# Nanobody mutations against thiamine biosynthesis protein ThiS

The target, ThiS: MKLTINGQNMTFSNRIIHVDQLLKELDLKVKTVVVELNRHILTREDHDEAVLKDGDSLEIVHFVGGG

The starting nanobody, numbered sequentially along the chain: QVQLQESGGGLVQAGGSLRLSCAASGTTVSNYATGWYRQAPGKEREFVATIFSSGGTYYADSVKGRFTISRDNAKNTVYLQMNSLKPEDTAVYYCAVVIYEGGLQDYWGQGTQVTVSS

The two are predicted to dock like this:
């Protein structure tokens, strides 16, 4: 499965289906990021339901909570 | 080499406004997400706002409705318009561009001081 992540073309296993699985593969915590999938900003509740497809574009930004 | 330079900080009275600028070189900011973060003395850096390459925006709850992030692609610059400023907004403000290069990489500016007096 080919994705664009923050401007970088990358290839992942087709066993990755949802955004939360992708975040684990990238060693990112769901609580620490904001994700835009194909121009749609995801809520945190959407990460385990949002489906990834070949050619999808993601932008991931750190949401740094310090207290 | 990606370089970011913040400007527009200063001293302002509560209720006032400031506009911060983040001028970039070595990358095209419209291709990436660019965010604003802030750090007050003795506190951890916290997220303020981001503008995605799409133009979509996302704000921390503490600034929603008061701050507006925008981008001027011709100037390769991202802005933070800060209205209705409060003393708790006092911090060094940093911009960062997020690029995936063997991991999710933040490229940071040097920061600009914003001080809001009561």
């Amino acid at each position: 499965m080919k994705l664009t992540i923050n401007g970088q073309n990358m290839t992942f296993s087709n066993r990755i289906i949802h955004v939360d699985q992708l975040l684990k593969e990238l060693d990112l915590k769901v609580k620490t990021v904001v994700v835009e999938l194909n121009r749609h900003i995801l809520t945190r509740e959407d990460h385990d339901e949002a489906v990834l497809k070949d050619g999808d574009s993601l932008e991931i930004v750190h949401f740094v909570g310090g207290g | 080499q990606v370089q970011l330079q913040e400007s527009g900080g200063g001293l302002v009275q509560a209720g006032g406004s400031l506009r911060l600028s983040c001028a970039a070189s070595g990358t095209t900011v419209s291709n990436y997400a660019t965010g604003w973060y802030r750090q007050a003395p003795g506190k951890e850096r916290e997220f303020v706002a981001t503008i995605f390459s799409s133009g979509g925006t996302y704000y921390a709850d503490s600034v929603k409705g008061r701050f507006t992030i925008s981008r001027d692609n011709a100037k390769n610059t991202v802005y933070l318009q800060m209205n209705s400023l409060k003393p708790e907004d006092t911090a060094v403000y940093y911009c960062a561009v997020v690029i995936y290069e063997g991991g999710l990489q933040d490229y940071w500016g040097q920061g600009t001081q914003v001080t809001v007096s009561s």

All structures here were modeled, and every effect on binding is a prediction, not a measurement.

## L104F

Leu104, in the nanobody's CDR3, lay against Leu28, Ile60 and His62 of the target. With phenylalanine there, predicted affinity fell. The ring reached the target's Asn6 and Leu26 but left His62, which suggested that the extra reach did not make up for the lost packing.

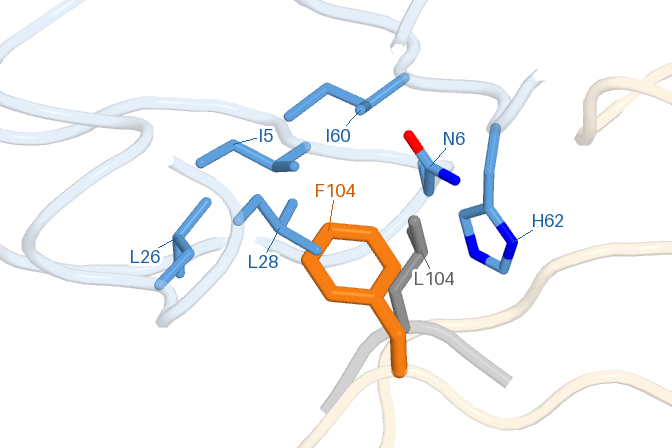
L104F beside target Leu28, Ile60 and His62, with the old side chain gray, the new one orange and target residues blue. In every panel, a dashed line is a polar contact in that particular model; the text goes by what most predictions agree on, which may be fewer bonds.

## S53T + Y100M

Ser53 in CDR2 hydrogen-bonded to target Glu59, while Tyr100 in CDR3 covered target Ile5, Gln8, Met10 and Leu26. This design came out ahead in the prediction and became the baseline. Thr53 kept the hydrogen bonds and added packing on Glu59, and Met100 retained the tyrosine's partners except Leu26. The extra methyl or the more flexible methionine could each have improved the fit.

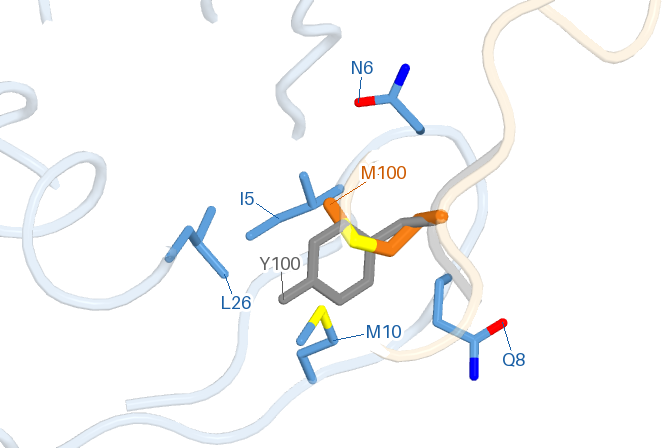
Y100M with target Ile5, Gln8, Met10 and Leu26.

## G56K + Y58E

Both mutations were in CDR2, where Gly56 only grazed target Glu36 and Ile41, and Tyr58 rested on target Val34, Ile41 and Phe63. Predicted affinity dropped. Lys56 found the target's Arg39 and Ile41, but Glu58 held only Val34. Replacing a ring with a charge on this hydrophobic patch was a plausible cost, as was putting lysine beside arginine.

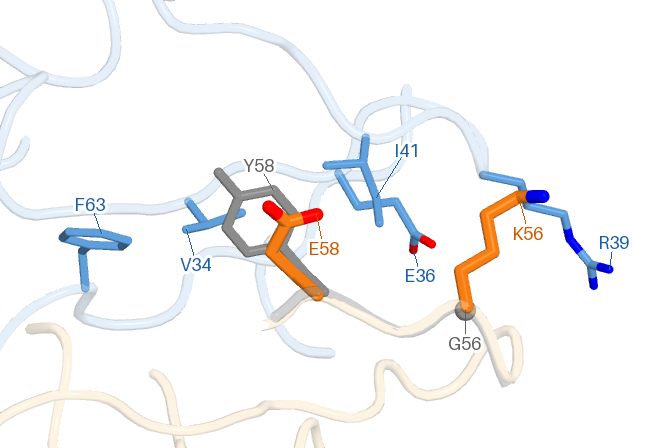
Y58E and G56K near target Val34, Arg39, Ile41 and Phe63.

## T50D + L104I

Thr50 in CDR2 sat against target Val61, and Leu104 against target Leu28, Ile60 and His62. The design finished far behind the baseline in the prediction. It could not be placed reliably on the target, so there were no contacts to interpret, though a carboxylate would be an awkward neighbor for valine.

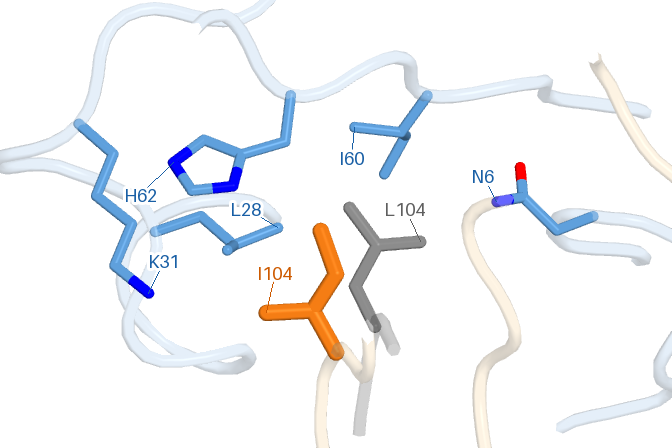
L104I with target Leu28, Ile60 and His62.

## L104I

Here isoleucine alone replaced the leucine touching target Leu28, Ile60 and His62. Predicted affinity fell. Ile104 lost Leu28, perhaps because it branches closer to the backbone. The milder loss also implicated Asp50 in the previous design's much larger one.

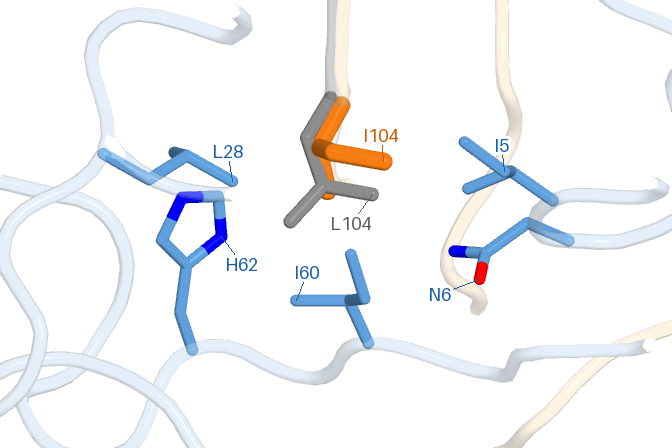
L104I among target Asn6, Leu28, Ile60 and His62.

## T28I + Y58F + L104F + D106E

The nanobody's Thr28, in CDR1, had no steady partner. Tyr58 and Leu104 occupied their hydrophobic patches, and Asp106 in CDR3 hydrogen-bonded to and packed against target His62. Together the mutations cut predicted affinity sharply. Both phenylalanines kept the old partners, Ile28 stayed free, and Glu106 retained the hydrogen bond without the packing. The nanobody's Val98 and Trp108 lost target Val61 and Gly66, respectively, but these modest shifts did not clearly explain so large a fall.

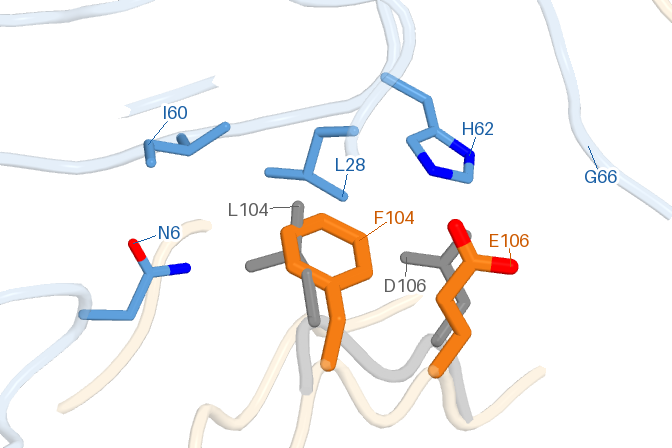
L104F and D106E near target Leu28, Ile60, His62 and Gly66.

## S54Y + T57G + L104R + D106E

In CDR2, Ser54 hydrogen-bonded to target Glu36 and Thr57 brushed target Ile41. Leu104 and Asp106 both met target His62. This design came out far behind in the prediction, with no trustworthy model of the complex. Arginine on a largely hydrophobic patch and a bulky ring in place of serine were both suspects.

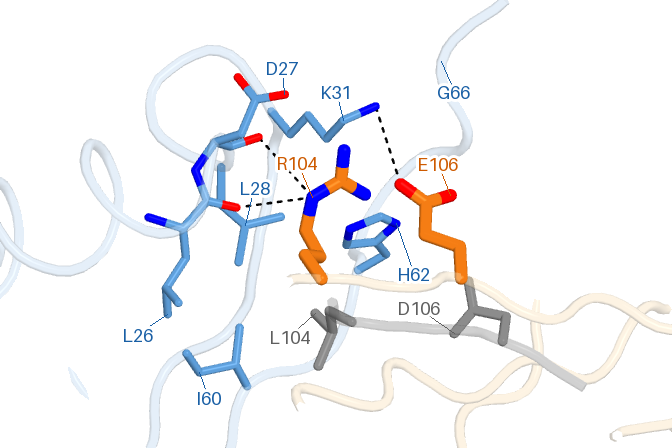
L104R and D106E with target Leu28, Lys31, Ile60 and His62.

## F52Y

Phe52 in CDR2 nestled among target Glu36, Ile41, Glu59 and Val61. Adding a hydroxyl lowered predicted affinity steeply. Tyr52 kept those partners and even hydrogen-bonded to the backbone of target Val34, while the nanobody's Trp108 lost target Gly66. The contacts hardly accounted for the drop; possibly the site was too snug, or burying the hydroxyl cost more than its bond returned.

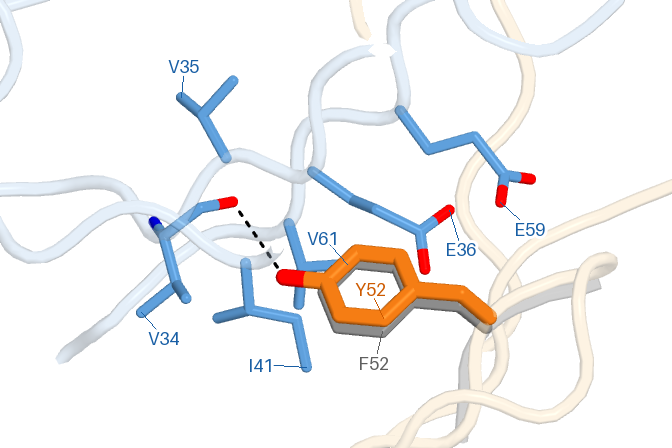
F52Y among target Val34, Glu36, Ile41, Glu59 and Val61.

## T53K

Thr53 gripped target Glu59 through backbone and side-chain hydrogen bonds. Lysine put the design behind in the prediction. It still lay against Glu59, but the hydrogen bonds were gone. A short hydroxyl-bearing side chain apparently suited this glutamate better than a long one of opposite charge.

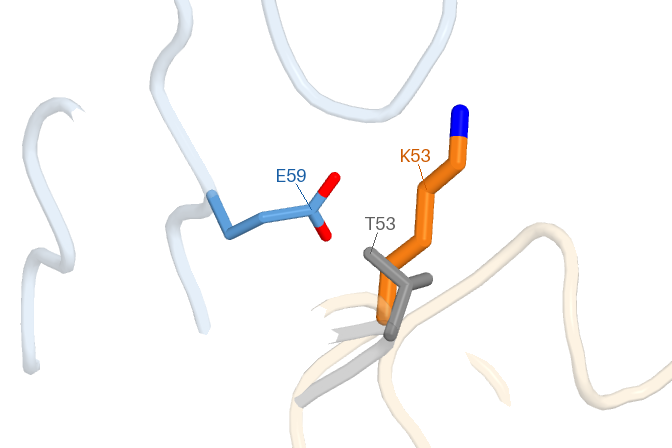
T53K beside target Glu59.

## G56N

Gly56, lacking a side chain, made only glancing contact with target Glu36 and Ile41. With asparagine, predicted affinity rose, and the mutation joined the baseline. Asn56 hydrogen-bonded to Glu36 and to the backbone of target Arg39. A compact amide, able to donate and accept hydrogen bonds, probably engaged polar groups that glycine had left unused.

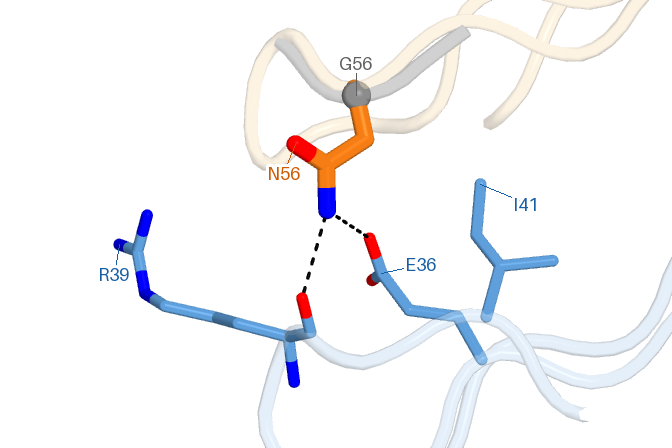
G56N with target Glu36, Arg39 and Ile41.

## Y58R + L104Y

Tyr58 covered target Val34, Ile41 and Phe63, and Leu104 touched target Leu28, Ile60 and His62. Predicted affinity fell a long way, and no dependable binding pose emerged. Each mutation brought a more polar group to a largely hydrophobic surface, so either could have been responsible.

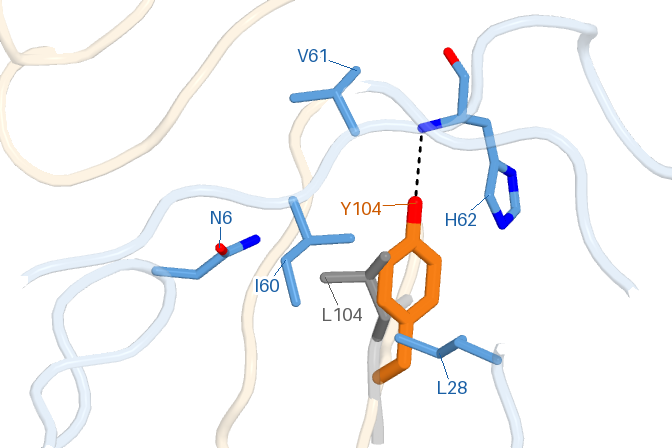
L104Y near target Asn6, Leu28, Ile60 and His62.

## Y32S + T57M + L104F + D106Y

Tyr32 in CDR1 and Thr57 in CDR2 only skimmed target Glu59 and Ile41, respectively. Leu104 sat on target Leu28, Ile60 and His62, and Asp106 hydrogen-bonded to that histidine. The design came out ahead in the prediction, and all four mutations entered the baseline.

Ser32 and Met57 remained peripheral. Phe104 kept the leucine's partners and added target Ile5 and Asn6, while Tyr106 hydrogen-bonded to both the backbone and side chain of His62. Elsewhere, the nanobody's Phe47 gained a backbone hydrogen bond to target Phe63 and Phe52 reached target Val34, although Val98 came away from target Val61. Because L104F alone had lowered predicted affinity, its value probably depended on context, perhaps on Tyr106, but no mutation here could take sole credit.

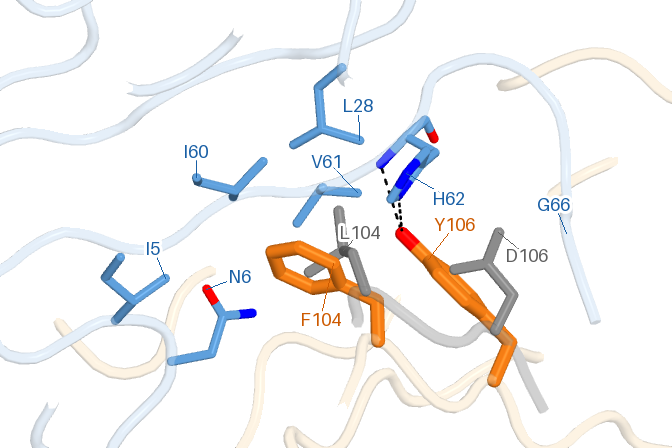
L104F and D106Y with target Ile5, Asn6, Leu28, Ile60 and His62.

## F52Y + Y106F

Phe52 lay among target Val34, Glu36, Ile41, Glu59 and Val61, and Tyr106 was hydrogen-bonded to target His62. Predicted affinity plunged. Tyr52 again bonded to the Val34 backbone, Phe106 merely packed on His62, and Phe104 lost target Ile5 and Asn6. Removing the hydroxyl at 106 may have hurt, but F52Y had already caused a large fall alone.

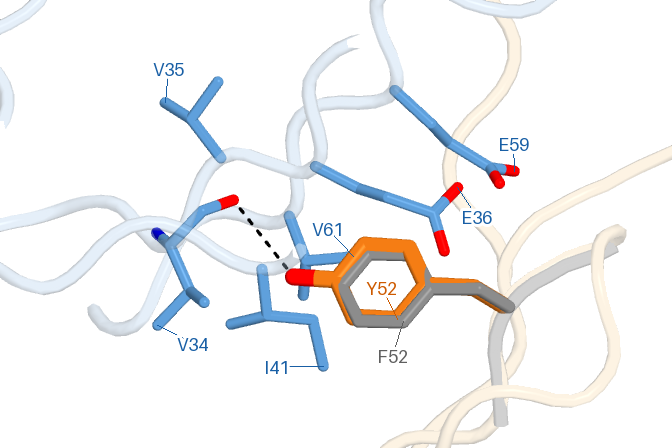
F52Y with target Val34, Glu36, Ile41 and Val61.

## S32Y + T53S + N56G + M100Y

These mutations restored starting residues. In the baseline, Ser32 grazed target Glu59, Thr53 bonded to it, Asn56 bridged target Glu36 and Arg39, and Met100 touched target Asn6 and Gln8. The prediction put this design far behind. Tyr32 stayed marginal, Ser53 lost its packing, Gly56 gave up the hydrogen bonds, and Tyr100 exchanged Asn6 for target Met10. Undoing earlier gains together probably compounded the loss.

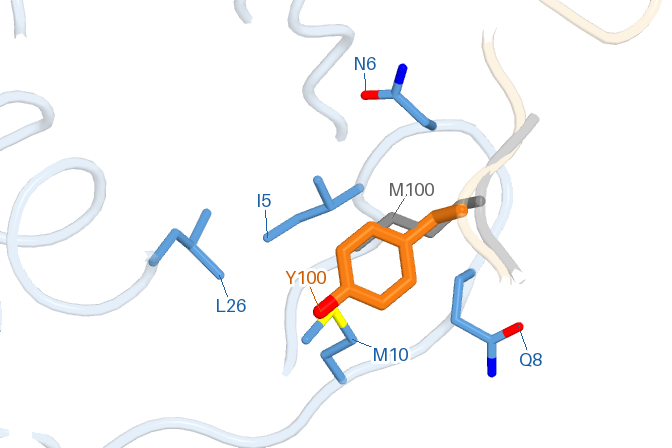
M100Y beside target Asn6, Gln8 and Met10.

## A33F + F52V + S54I + Y58F

Ala33 in CDR1 hydrogen-bonded through its backbone to target Glu59, and Ser54 bonded to target Glu36 and Arg39. Phe52 and Tyr58 shared target Val34 and Ile41. Predicted affinity fell heavily, and the model gave no reliable placement. Crowding at 33, a cavity at 52 or the missing hydroxyls could all have contributed.

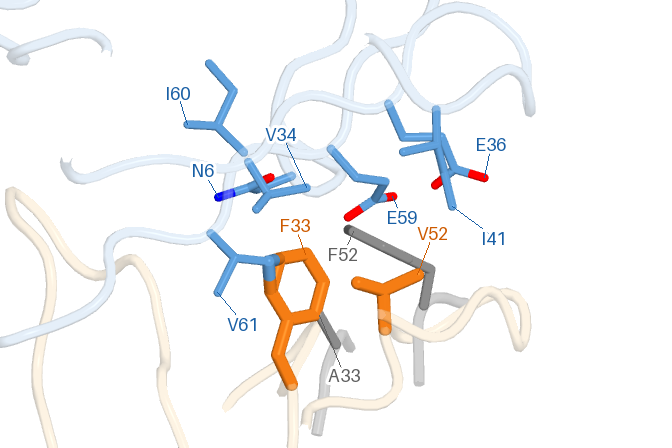
F52V and A33F near target Glu36, Ile41, Glu59 and Val61.

## A33S + N56G + E101G + Y106D

Ala33 met target Glu59, Asn56 bonded to target Glu36 and Arg39, and Tyr106 held target His62. Glu101 in CDR3 had no lasting contact. The design trailed the baseline badly in the prediction. Ser33 replaced a backbone bond to Glu59 with a side-chain one, and Gly101 remained free. Gly56 lost the asparagine's bonds, and Asp106 lost the packing and backbone bond to His62, making those two the likeliest causes.

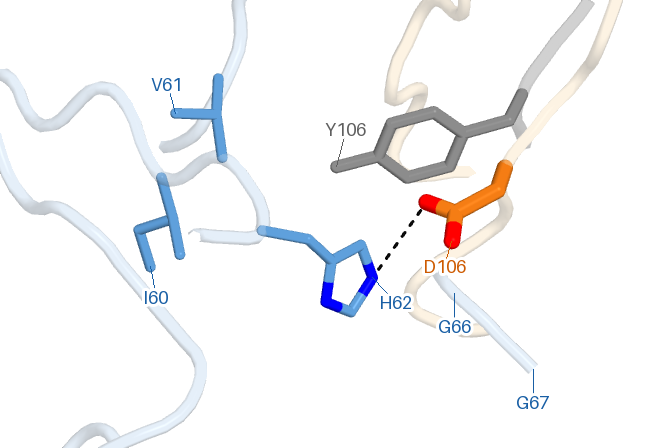
Y106D with target Val61, His62 and Gly66.

## Y58K + V98G

Tyr58 spanned target Val34, Ile41 and Phe63, whereas Val98 in CDR3 lightly touched target Asn6, Ile60 and Val61. There was a large fall in predicted affinity. Gly98 gained a backbone hydrogen bond to Asn6, but Lys58 kept only Val34, just as glutamate had. This patch seemed to suit neither charge, though glycine may also have loosened CDR3.

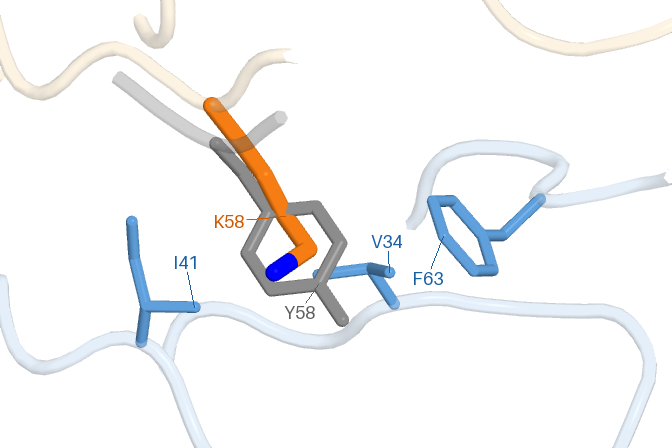
Y58K beside target Val34, Ile41 and Phe63.

## S32M + F52W

Ser32 was at the fringe of target Glu59, and Phe52 filled the site between target Val34, Glu36, Ile41, Glu59 and Val61. The pair came out far behind in the prediction. Met32 stayed peripheral and Trp52 kept every partner, but the nanobody's Ala33, Tyr58 and Phe104 lost packing on target Glu59, Ile41 and Ile5, respectively. The larger ring may have nudged its neighbors out of position.

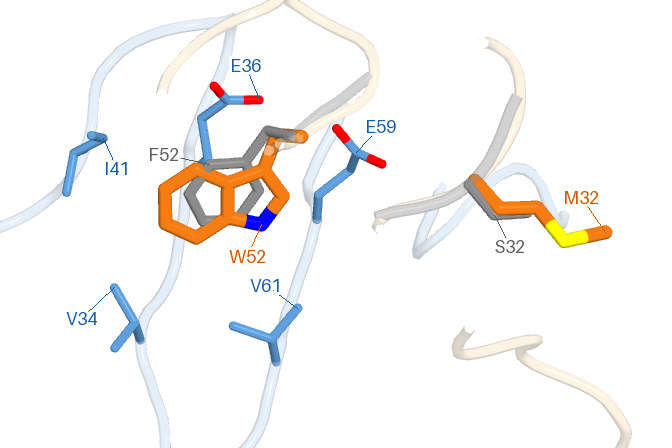
F52W and S32M with target Val34, Glu36, Ile41, Glu59 and Val61.

## N56G + M100F

Asn56 hydrogen-bonded to target Glu36 and Arg39, and Met100 leaned on target Asn6 and Gln8. Predicted affinity went down. Gly56 lost the bonds, Phe100 traded Asn6 for target Met10, and the nanobody's Thr50 slipped off target Val61. Losing Asn56 might have been enough, leaving phenylalanine's own effect uncertain.

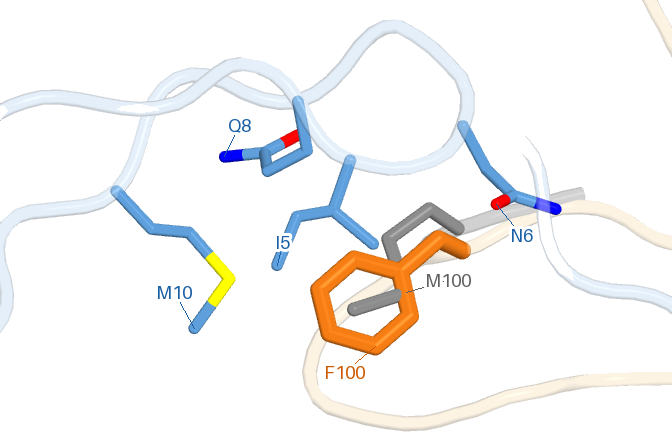
M100F near target Asn6, Gln8 and Met10.

## What ThiS wants from a binder

The best design carried Y32S + S53T + G56N + T57M + Y100M + L104F + D106Y. Its interface was modeled with confidence, and its predicted affinity was far above that of the starting nanobody.

Its sequence: QVQLQESGGGLVQAGGSLRLSCAASGTTVSNSATGWYRQAPGKEREFVATIFTSGNMYYADSVKGRFTISRDNAKNTVYLQMNSLKPEDTAVYYCAVVIMEGGFQYYWGQGTQVTVSS

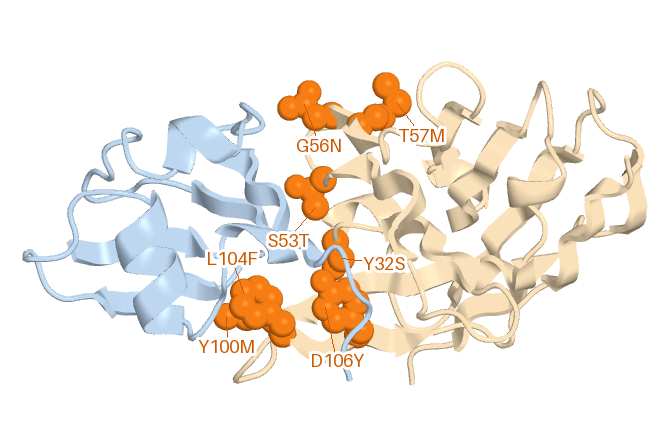
The whole final complex, with the target pale blue, the nanobody pale orange and side chains differing from the start as orange spheres.

The predictions favored aromatic cover for the target's Val34, Ile41, Val61 and Phe63, supplied by Phe52 and Tyr58, with Thr50 beside Val61. Around these they favored small, neutral hydrogen-bonding residues: Thr53 and the Ala33 backbone for target Glu59, and Ser54 and Asn56 for target Glu36 and Arg39. Of the retained mutations, only G56N was shown to help by itself.

In CDR3, the preferred combination was Met100 by target Asn6 and Gln8, hydrophobic Phe104 over target Leu28 and Ile60, and Tyr106 both packing and hydrogen-bonding at target His62. The nanobody's framework residues Tyr37, Phe47 and Trp108 added backbone-directed hydrogen bonds along the target's tail, from His62 to Gly66.

The predictions argued against tyrosine at nanobody position 52, lysine at 53, glycine at 56, and isoleucine at 104. Designs with other replacements at 52, or with charges at 50, 58 or 104, also fell behind, though always alongside other mutations. Overall, they favored keeping the hydrophobic packing intact and adding well-placed neutral hydrogen bonds at its edge.